The target is a probable phosphoglycerate mutase from Bacillota.

Target sequence: MKLFIVRHGETDWNTVKRIQGQTDTNLNENGVRLAELTAEGLSDTGFDYIFSSPLKRARKTAEIIRGARPLPIFEDDRLKEMFFGDYEGTTKAERPEDCCITTLFKDAGNYVPENGAESIEDLVKRAQAFLDERIYPLEEVKSDANILVLGHGALNKALMTCLMHWAKKDFWGYVQQKNCTVTIFEIKAGEATLVEPGKTFYE

Starting nanobody, numbered sequentially along its chain: EVQLVESGGGLVQPGRSLTLSCAASGFTISGAILGWYRQAPGKQRELVAAIALDMTSMADSVKGRFTISRDNAKNSIYLQMNSLRPEDTALYYCAAYDIRRRRDYWGQGTQVTVSS

Predicted starting complex, target first:
Amino acid sequence: MKLFIVRHGETDWNTVKRIQGQTDTNLNENGVRLAELTAEGLSDTGFDYIFSSPLKRARKTAEIIRGARPLPIFEDDRLKEMFFGDYEGTTKAERPEDCCITTLFKDAGNYVPENGAESIEDLVKRAQAFLDERIYPLEEVKSDANILVLGHGALNKALMTCLMHWAKKDFWGYVQQKNCTVTIFEIKAGEATLVEPGKTFYE
Amino acid sequence: EVQLVESGGGLVQPGRSLTLSCAASGFTISGAILGWYRQAPGKQRELVAAIALDMTSMADSVKGRFTISRDNAKNSIYLQMNSLRPEDTALYYCAAYDIRRRRDYWGQGTQVTVSS
């Protein structure tokens, strides 16, 4: 089966690099346009299941990609973005230069959460629970199923960490998750292979 | 040869309850994605509730009032509708997505009318 992991479309907080986390922001006008281009690029894919973070920016992106398909969207709280605690709503200029958020993005292996922020370990734990409970069992239902998962920048990296068994220090990998980036894994006999490291359907 | 047959619709007063049933034949529902849709006059058809395996999805307008369930032994799907409102007045359709064939099937619909 194939797992299509997609990051939500653009928000106004993305354009100014304001941390969103679990703050429930909406897609901006460009974010809707990017989601529509992604929907067009995936129009020939026969999806069998659609999962989404319940956060509005992810749910709306999932609705746009679903289009006219007669498929429900199954929301799962484990797909919510990393929680950033007191840092939510801040820009880099509004944070101390040496805060844990700097370590998270520059040196993930040494990240220690502060001020209510979520750890990489807890993020990976809930991503693994989602995969174990919702994704891997689907291979028994249909071994060639195509599954769409709408998530977020850090959450999608946690899913990839689980699928590829990456170490904490390698959490961010090399492929940046732009808005509406599509990453594709093939899952066969419970083992994942990276087929598409990251693709956008826009320039 | 796949058939979905809805029943249990009718005229009810606001605040009352109904149970809709959908009997499937020609395929086994246990592996399918199953749903209830509704269409009010002059409006687009909308998803009300869906179930697949042990996962459920509910429209925001019916959360806390409606419950979807299934009985695999009877090859049937149910919609329990509580605290009915006039806005719930619509033709209710049972639908199934056959994952193996990648095909959707629809019932004929059952009318629910909520009026004083």

All structures and binding outcomes described here are computed rather than measured.

## Round 1: M55V

Met55, in the binder's CDR2, lies against target Tyr49, Phe51, Phe74 and Arg134. Replacement with valine is predicted to weaken binding greatly, so the starting design remains the current lead. Valine reaches only Phe74 and Arg134, and is probably too short to fill this aromatic patch.

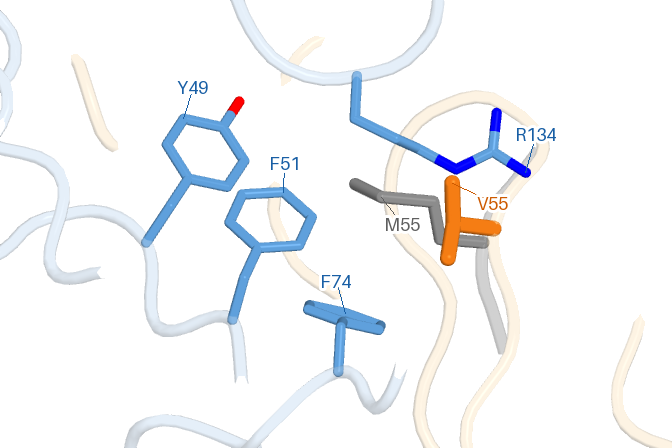
M55V beside target Tyr49, Phe51, Phe74 and Arg134, with the old side chain gray, the new one orange and target residues blue. Dashes in these pictures mark polar contacts in a single prediction; the text follows the consensus of the predictions, so the two can differ.

## Round 2: A52M/M55L

Met55 becomes leucine, while its CDR2 neighbor Ala52, which touches target Phe74, becomes methionine. Predicted binding is far weaker, and the pair is dropped. Met52 spans target Tyr49, Phe51 and Phe74, and Leu55 keeps the old contacts except Tyr49. Two sizable side chains may crowd the patch, although their effects cannot be separated.

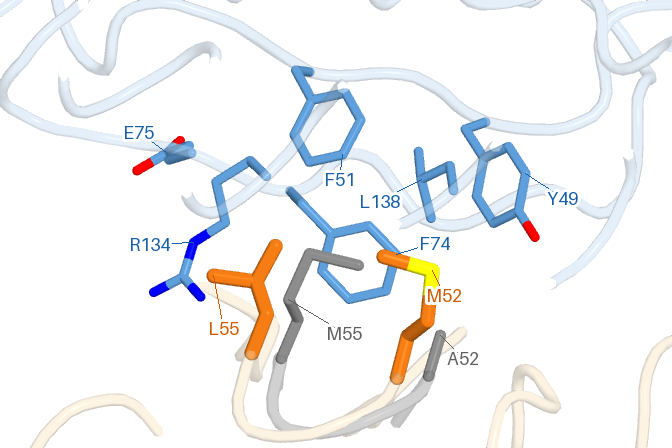
A52M/M55L with target Tyr49, Phe51, Phe74 and Arg134.

## Round 3: G31N/R100M

Gly31 in CDR1 grazes target Tyr49 and Val141, and Arg100 in CDR3 only brushes target Val141 and Lys142. Together the replacements are predicted to strengthen binding, and both enter the current lead. Asn31 rests on Val141 and Met100 on Lys142. A closer fit to this edge of the site may explain the gain, but this round alone credits neither replacement.

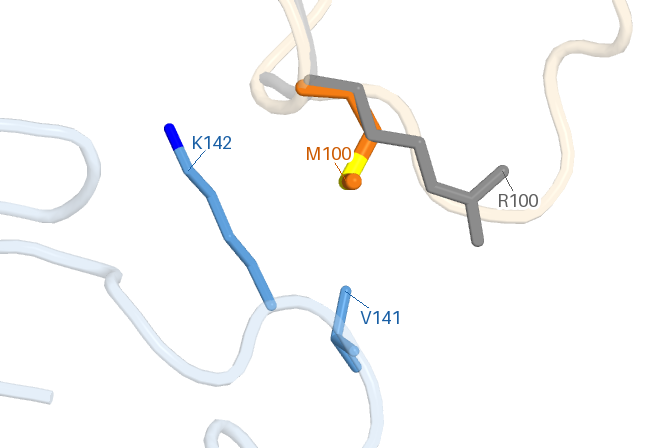
R100M with target Val141 and Lys142.

## Round 4: Y97F

Tyr97 in CDR3 touches target Leu71 and forms hydrogen bonds with target Asp48 and the Phe47 backbone. Removing its hydroxyl leaves predicted binding about the same, and tyrosine stays. Phe97 meets target Pro70 instead, while binder Tyr37 gains a hydrogen bond to that proline's backbone. The lost bonds apparently contribute little, or the new contacts offset them.

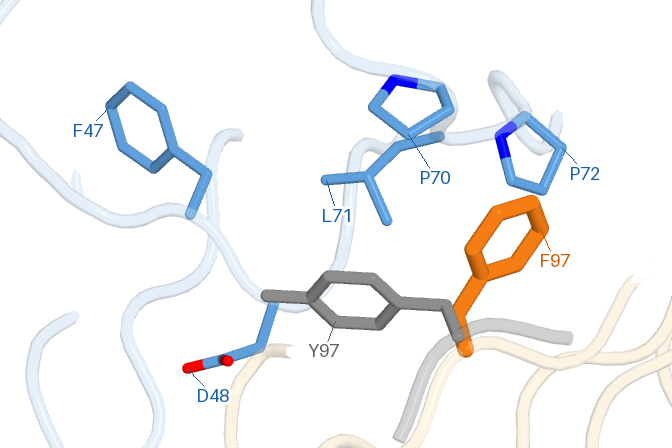
Y97F with target Phe47, Asp48, Pro70 and Leu71.

## Round 5: M55E

Glutamate takes the place of binder Met55, which contacts the target's aromatic patch and Arg134. A large loss of binding is predicted, and methionine is retained. The modelled complex is too uncertain for new contacts to be assigned. Burying a carboxylate among aromatic rings would plausibly cost more than the nearby arginine could repay.

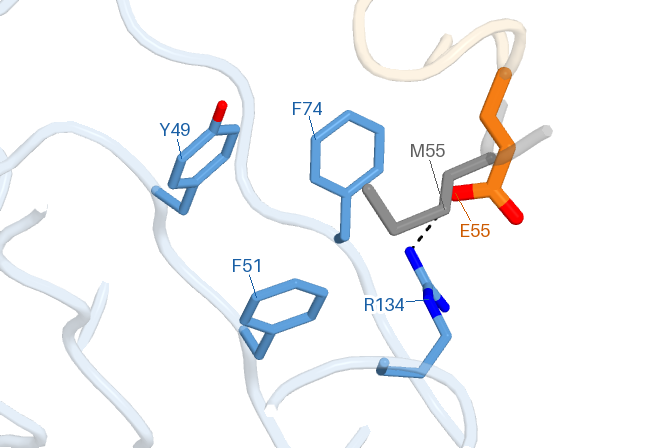
M55E with target Tyr49, Phe51, Phe74 and Arg134.

## Round 6: I33W/I51M

Ile33 in CDR1 sits against target Tyr49 and Pro72, whereas Ile51 in CDR2 scarcely reaches target Phe74. The pair is predicted to weaken binding sharply and is set aside. Trp33 adds contacts with target Leu71 and Phe74 and a hydrogen bond to the Asp48 backbone, while Met51 stays peripheral. Binder Tyr37 bonds to the target Pro70 backbone, and binder Met55 loses Tyr49. The bulky indole may disturb the surrounding fit, but it is not tested alone.

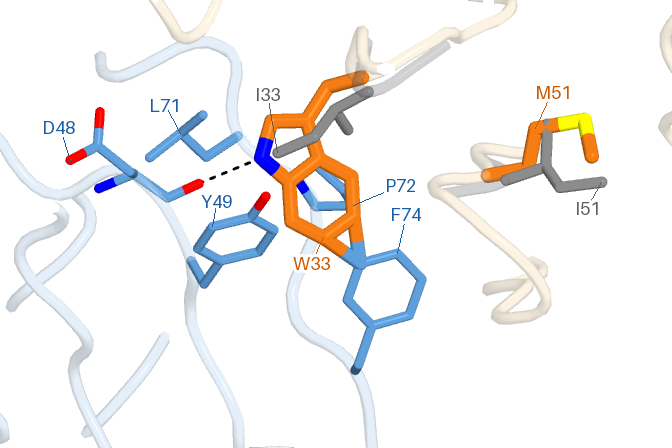
I33W/I51M with target Asp48, Tyr49, Leu71, Pro72 and Phe74.

## Round 7: D54E

Asp54 in CDR2 forms a salt bridge with target Arg134 but also lies near the negative charge of target Glu133. With glutamate, predicted binding is essentially unchanged, and the current lead stands. Glu54 makes no lasting contact with the target, so an attraction and a repulsion may have been lost together.

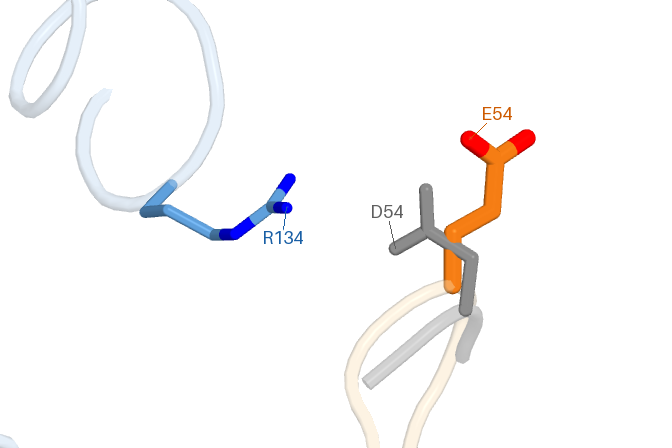
D54E with target Arg134.

## Round 8: I99V

Ile99 in CDR3 contacts target Tyr49, Val141 and Lys142, and its backbone forms a hydrogen bond with that lysine. Valine is predicted to strengthen binding and is carried forward. It preserves the bond and nestles against target Asp48, Tyr49 and Lys142, suggesting that a smaller branched side chain fits more comfortably. Binder Met55 loses Tyr49 here too, so that loss alone is unlikely to explain the earlier setbacks.

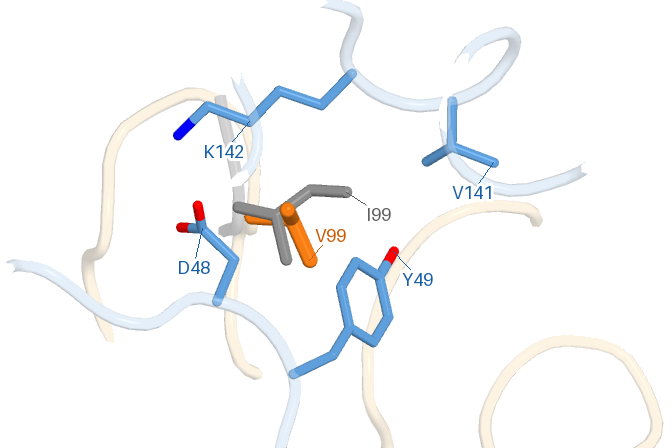
I99V with target Asp48, Tyr49, Val141 and Lys142.

## Round 9: Y97R

In the current lead, binder Tyr97 leans on target Pro70 and Leu71. Predicted binding strengthens with arginine, which is kept. Arg97 touches only Leu71 and forms no salt bridge, so its contacts do not explain the improvement. Longer-range attraction to target Asp48 is one possibility.

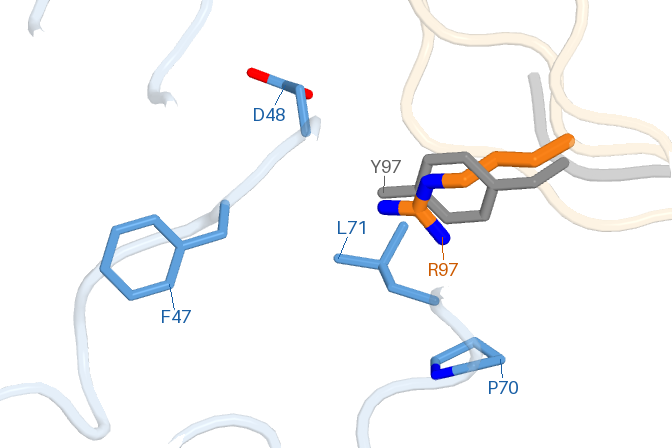
Y97R with target Phe47, Asp48, Pro70 and Leu71.

## Round 10: V99P

Binder Val99 now lies among target Tyr49, Val141 and Lys142. Proline here is predicted to weaken binding and is not adopted. It holds on to Lys142, including the backbone hydrogen bond, but loses Tyr49 and Val141. Its ring probably cannot cover the nonpolar surface that valine reaches.

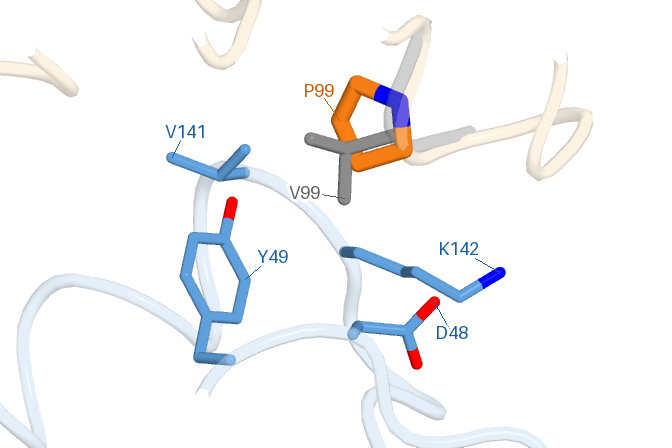
V99P with target Asp48, Tyr49, Val141 and Lys142.

## Round 11: M100R

Binder Met100, which rests against target Lys142, reverts to arginine. This makes no appreciable difference to predicted binding, and methionine remains. Arg100 trades the lysine contact for hydrogen bonds to the backbone of target Glu140 and Val141. The two arrangements seem comparable, which points to G31N as the likelier source of the gain in round 3, although the surrounding sequence has since changed.

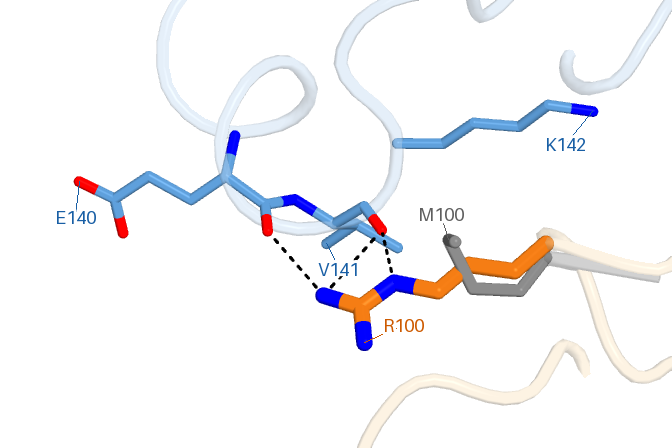
M100R with target Glu140, Val141 and Lys142.

## Round 12: V99A

Alanine removes the branches with which binder Val99 meets target Tyr49, Val141 and Lys142. Binding is predicted to weaken, so valine stays. Only the backbone hydrogen bond to Lys142 survives at this position, while binder Arg102 gains close contact with target Asp48. As with proline, that bond appears insufficient without the fuller nonpolar fit.

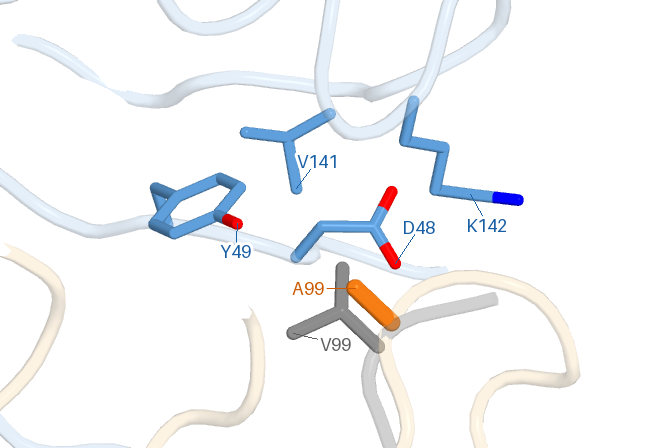
V99A with target Asp48, Tyr49, Val141 and Lys142.

## Round 13: R102W/D104V

Arg102 in CDR3 lies against target Gly46, bonds to its backbone and forms a salt bridge with target Asp48, despite the like charge of nearby Lys142. Binder Asp104 only skims target Pro70. The double replacement weakens predicted binding and is discarded. Trp102 still touches Gly46 but exchanges the backbone bond and salt bridge for a hydrogen bond to Asp48, and Val104 remains marginal. Losing the charge pair is a plausible cause, though D104V may contribute.

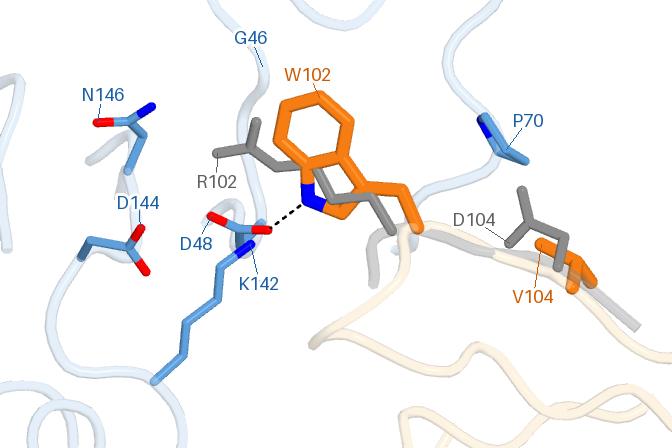
R102W/D104V with target Gly46, Asp48, Pro70 and Lys142.

## Round 14: V99Y

Tyrosine puts an aromatic ring where binder Val99 adjoins target Tyr49, Val141 and Lys142. Weaker binding is predicted, leaving the current lead in place. Tyr99 contacts target Asp48, Tyr49 and Lys142 and bonds to the Asp48 backbone, but its own backbone bond to Lys142 is gone. Binder Met100 and Arg102 lose target Lys142 and Gly46, respectively. The ring seems to displace CDR3, at a cost not recovered by new links from Arg102 to target Asp144 and from binder Tyr37 to target Pro70.

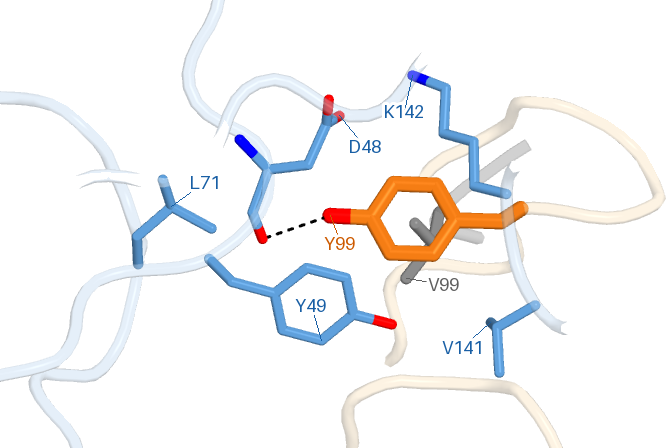
V99Y with target Asp48, Tyr49, Val141 and Lys142.

## Round 15: R97L

Leucine replaces binder Arg97, which touches target Leu71. The change is predicted to weaken binding, and arginine is retained. Leu97 still meets Leu71 and binder Tyr37 bonds to the target Pro70 backbone, but a salt bridge between framework Lys63 and target Glu75 disappears. Since arginine also outperforms tyrosine, which phenylalanine matches, positive charge may matter more here than hydrophobic surface.

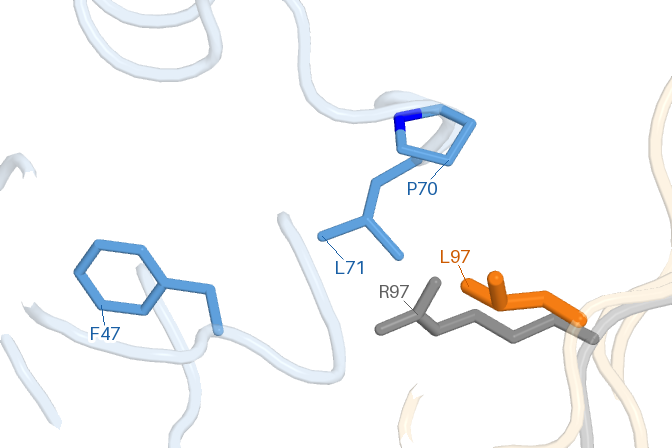
R97L with target Phe47, Pro70 and Leu71.

## Round 16: A50F/M100H

Ala50 in CDR2 abuts target Pro72, and binder Met100 contacts target Lys142. Predicted binding weakens, and neither replacement is kept. Phe50 still touches only Pro72, while His100 leaves the lysine for a hydrogen bond to the target Val141 backbone. The phenyl ring may be too bulky, but histidine could share the responsibility.

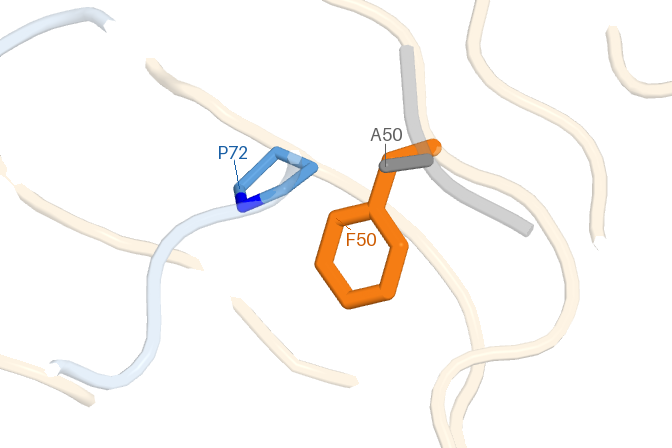
A50F with target Pro72.

## Round 17: A50I

Binder Ala50, against target Pro72, is now replaced on its own. Isoleucine is predicted to weaken binding severely and is rejected. It reaches target Phe74 as well as Pro72, but framework Leu47 loses Pro72, and binder Ser57 loses both Phe74 and its hydrogen bond to the target Ile73 backbone. The branched side chain probably wedges apart surfaces that alanine allows to meet.

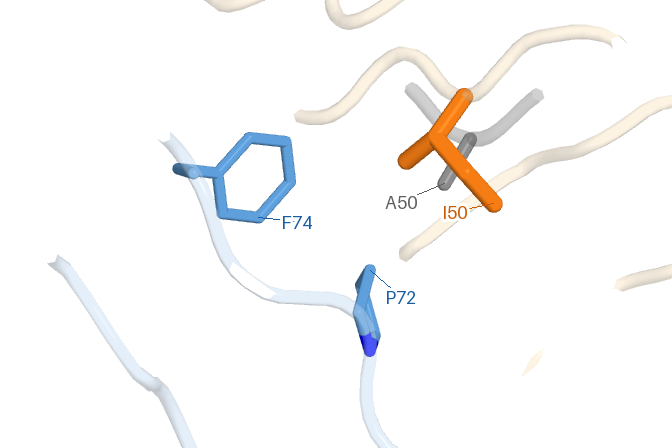
A50I with target Pro72 and Phe74.

## What the target favors

The best design of the series is the lead from round 9, G31N/Y97R/I99V/R100M, which is predicted to bind far more strongly than the start.

Final sequence: EVQLVESGGGLVQPGRSLTLSCAASGFTISNAILGWYRQAPGKQRELVAAIALDMTSMADSVKGRFTISRDNAKNSIYLQMNSLRPEDTALYYCAARDVMRRRDYWGQGTQVTVSS

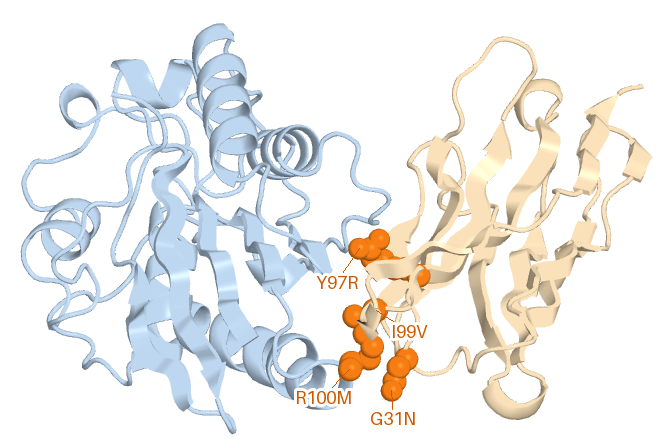
The final complex, with the target pale blue, the binder pale orange and side chains that differ from the start as orange spheres.

The predictions favor a closely fitted nonpolar surface over target Tyr49, Phe51, Pro72 and Phe74. On the binder, this means long, flexible methionine at position 55 rather than a short or acidic residue, and small alanine at 50, which appears to let Leu47 and Ser57 reach the target. Ile33 and Ala52 complete this surface; enlarging them is unfavorable, though tested only alongside other replacements.

Beside target Val141 and Lys142, the predictions prefer valine at binder position 99, with its backbone hydrogen bond intact. Alanine and proline seem to fill too little space, and isoleucine and tyrosine too much. Binder Asn31 probably helps along the same edge. Arginine is favored at 97, and probably at 102, where it pairs with target Asp48, while positions 54 and 100 tolerate some variation. The main thing to avoid is bulk added merely to make more contacts, since a larger side chain can cost its neighbors theirs.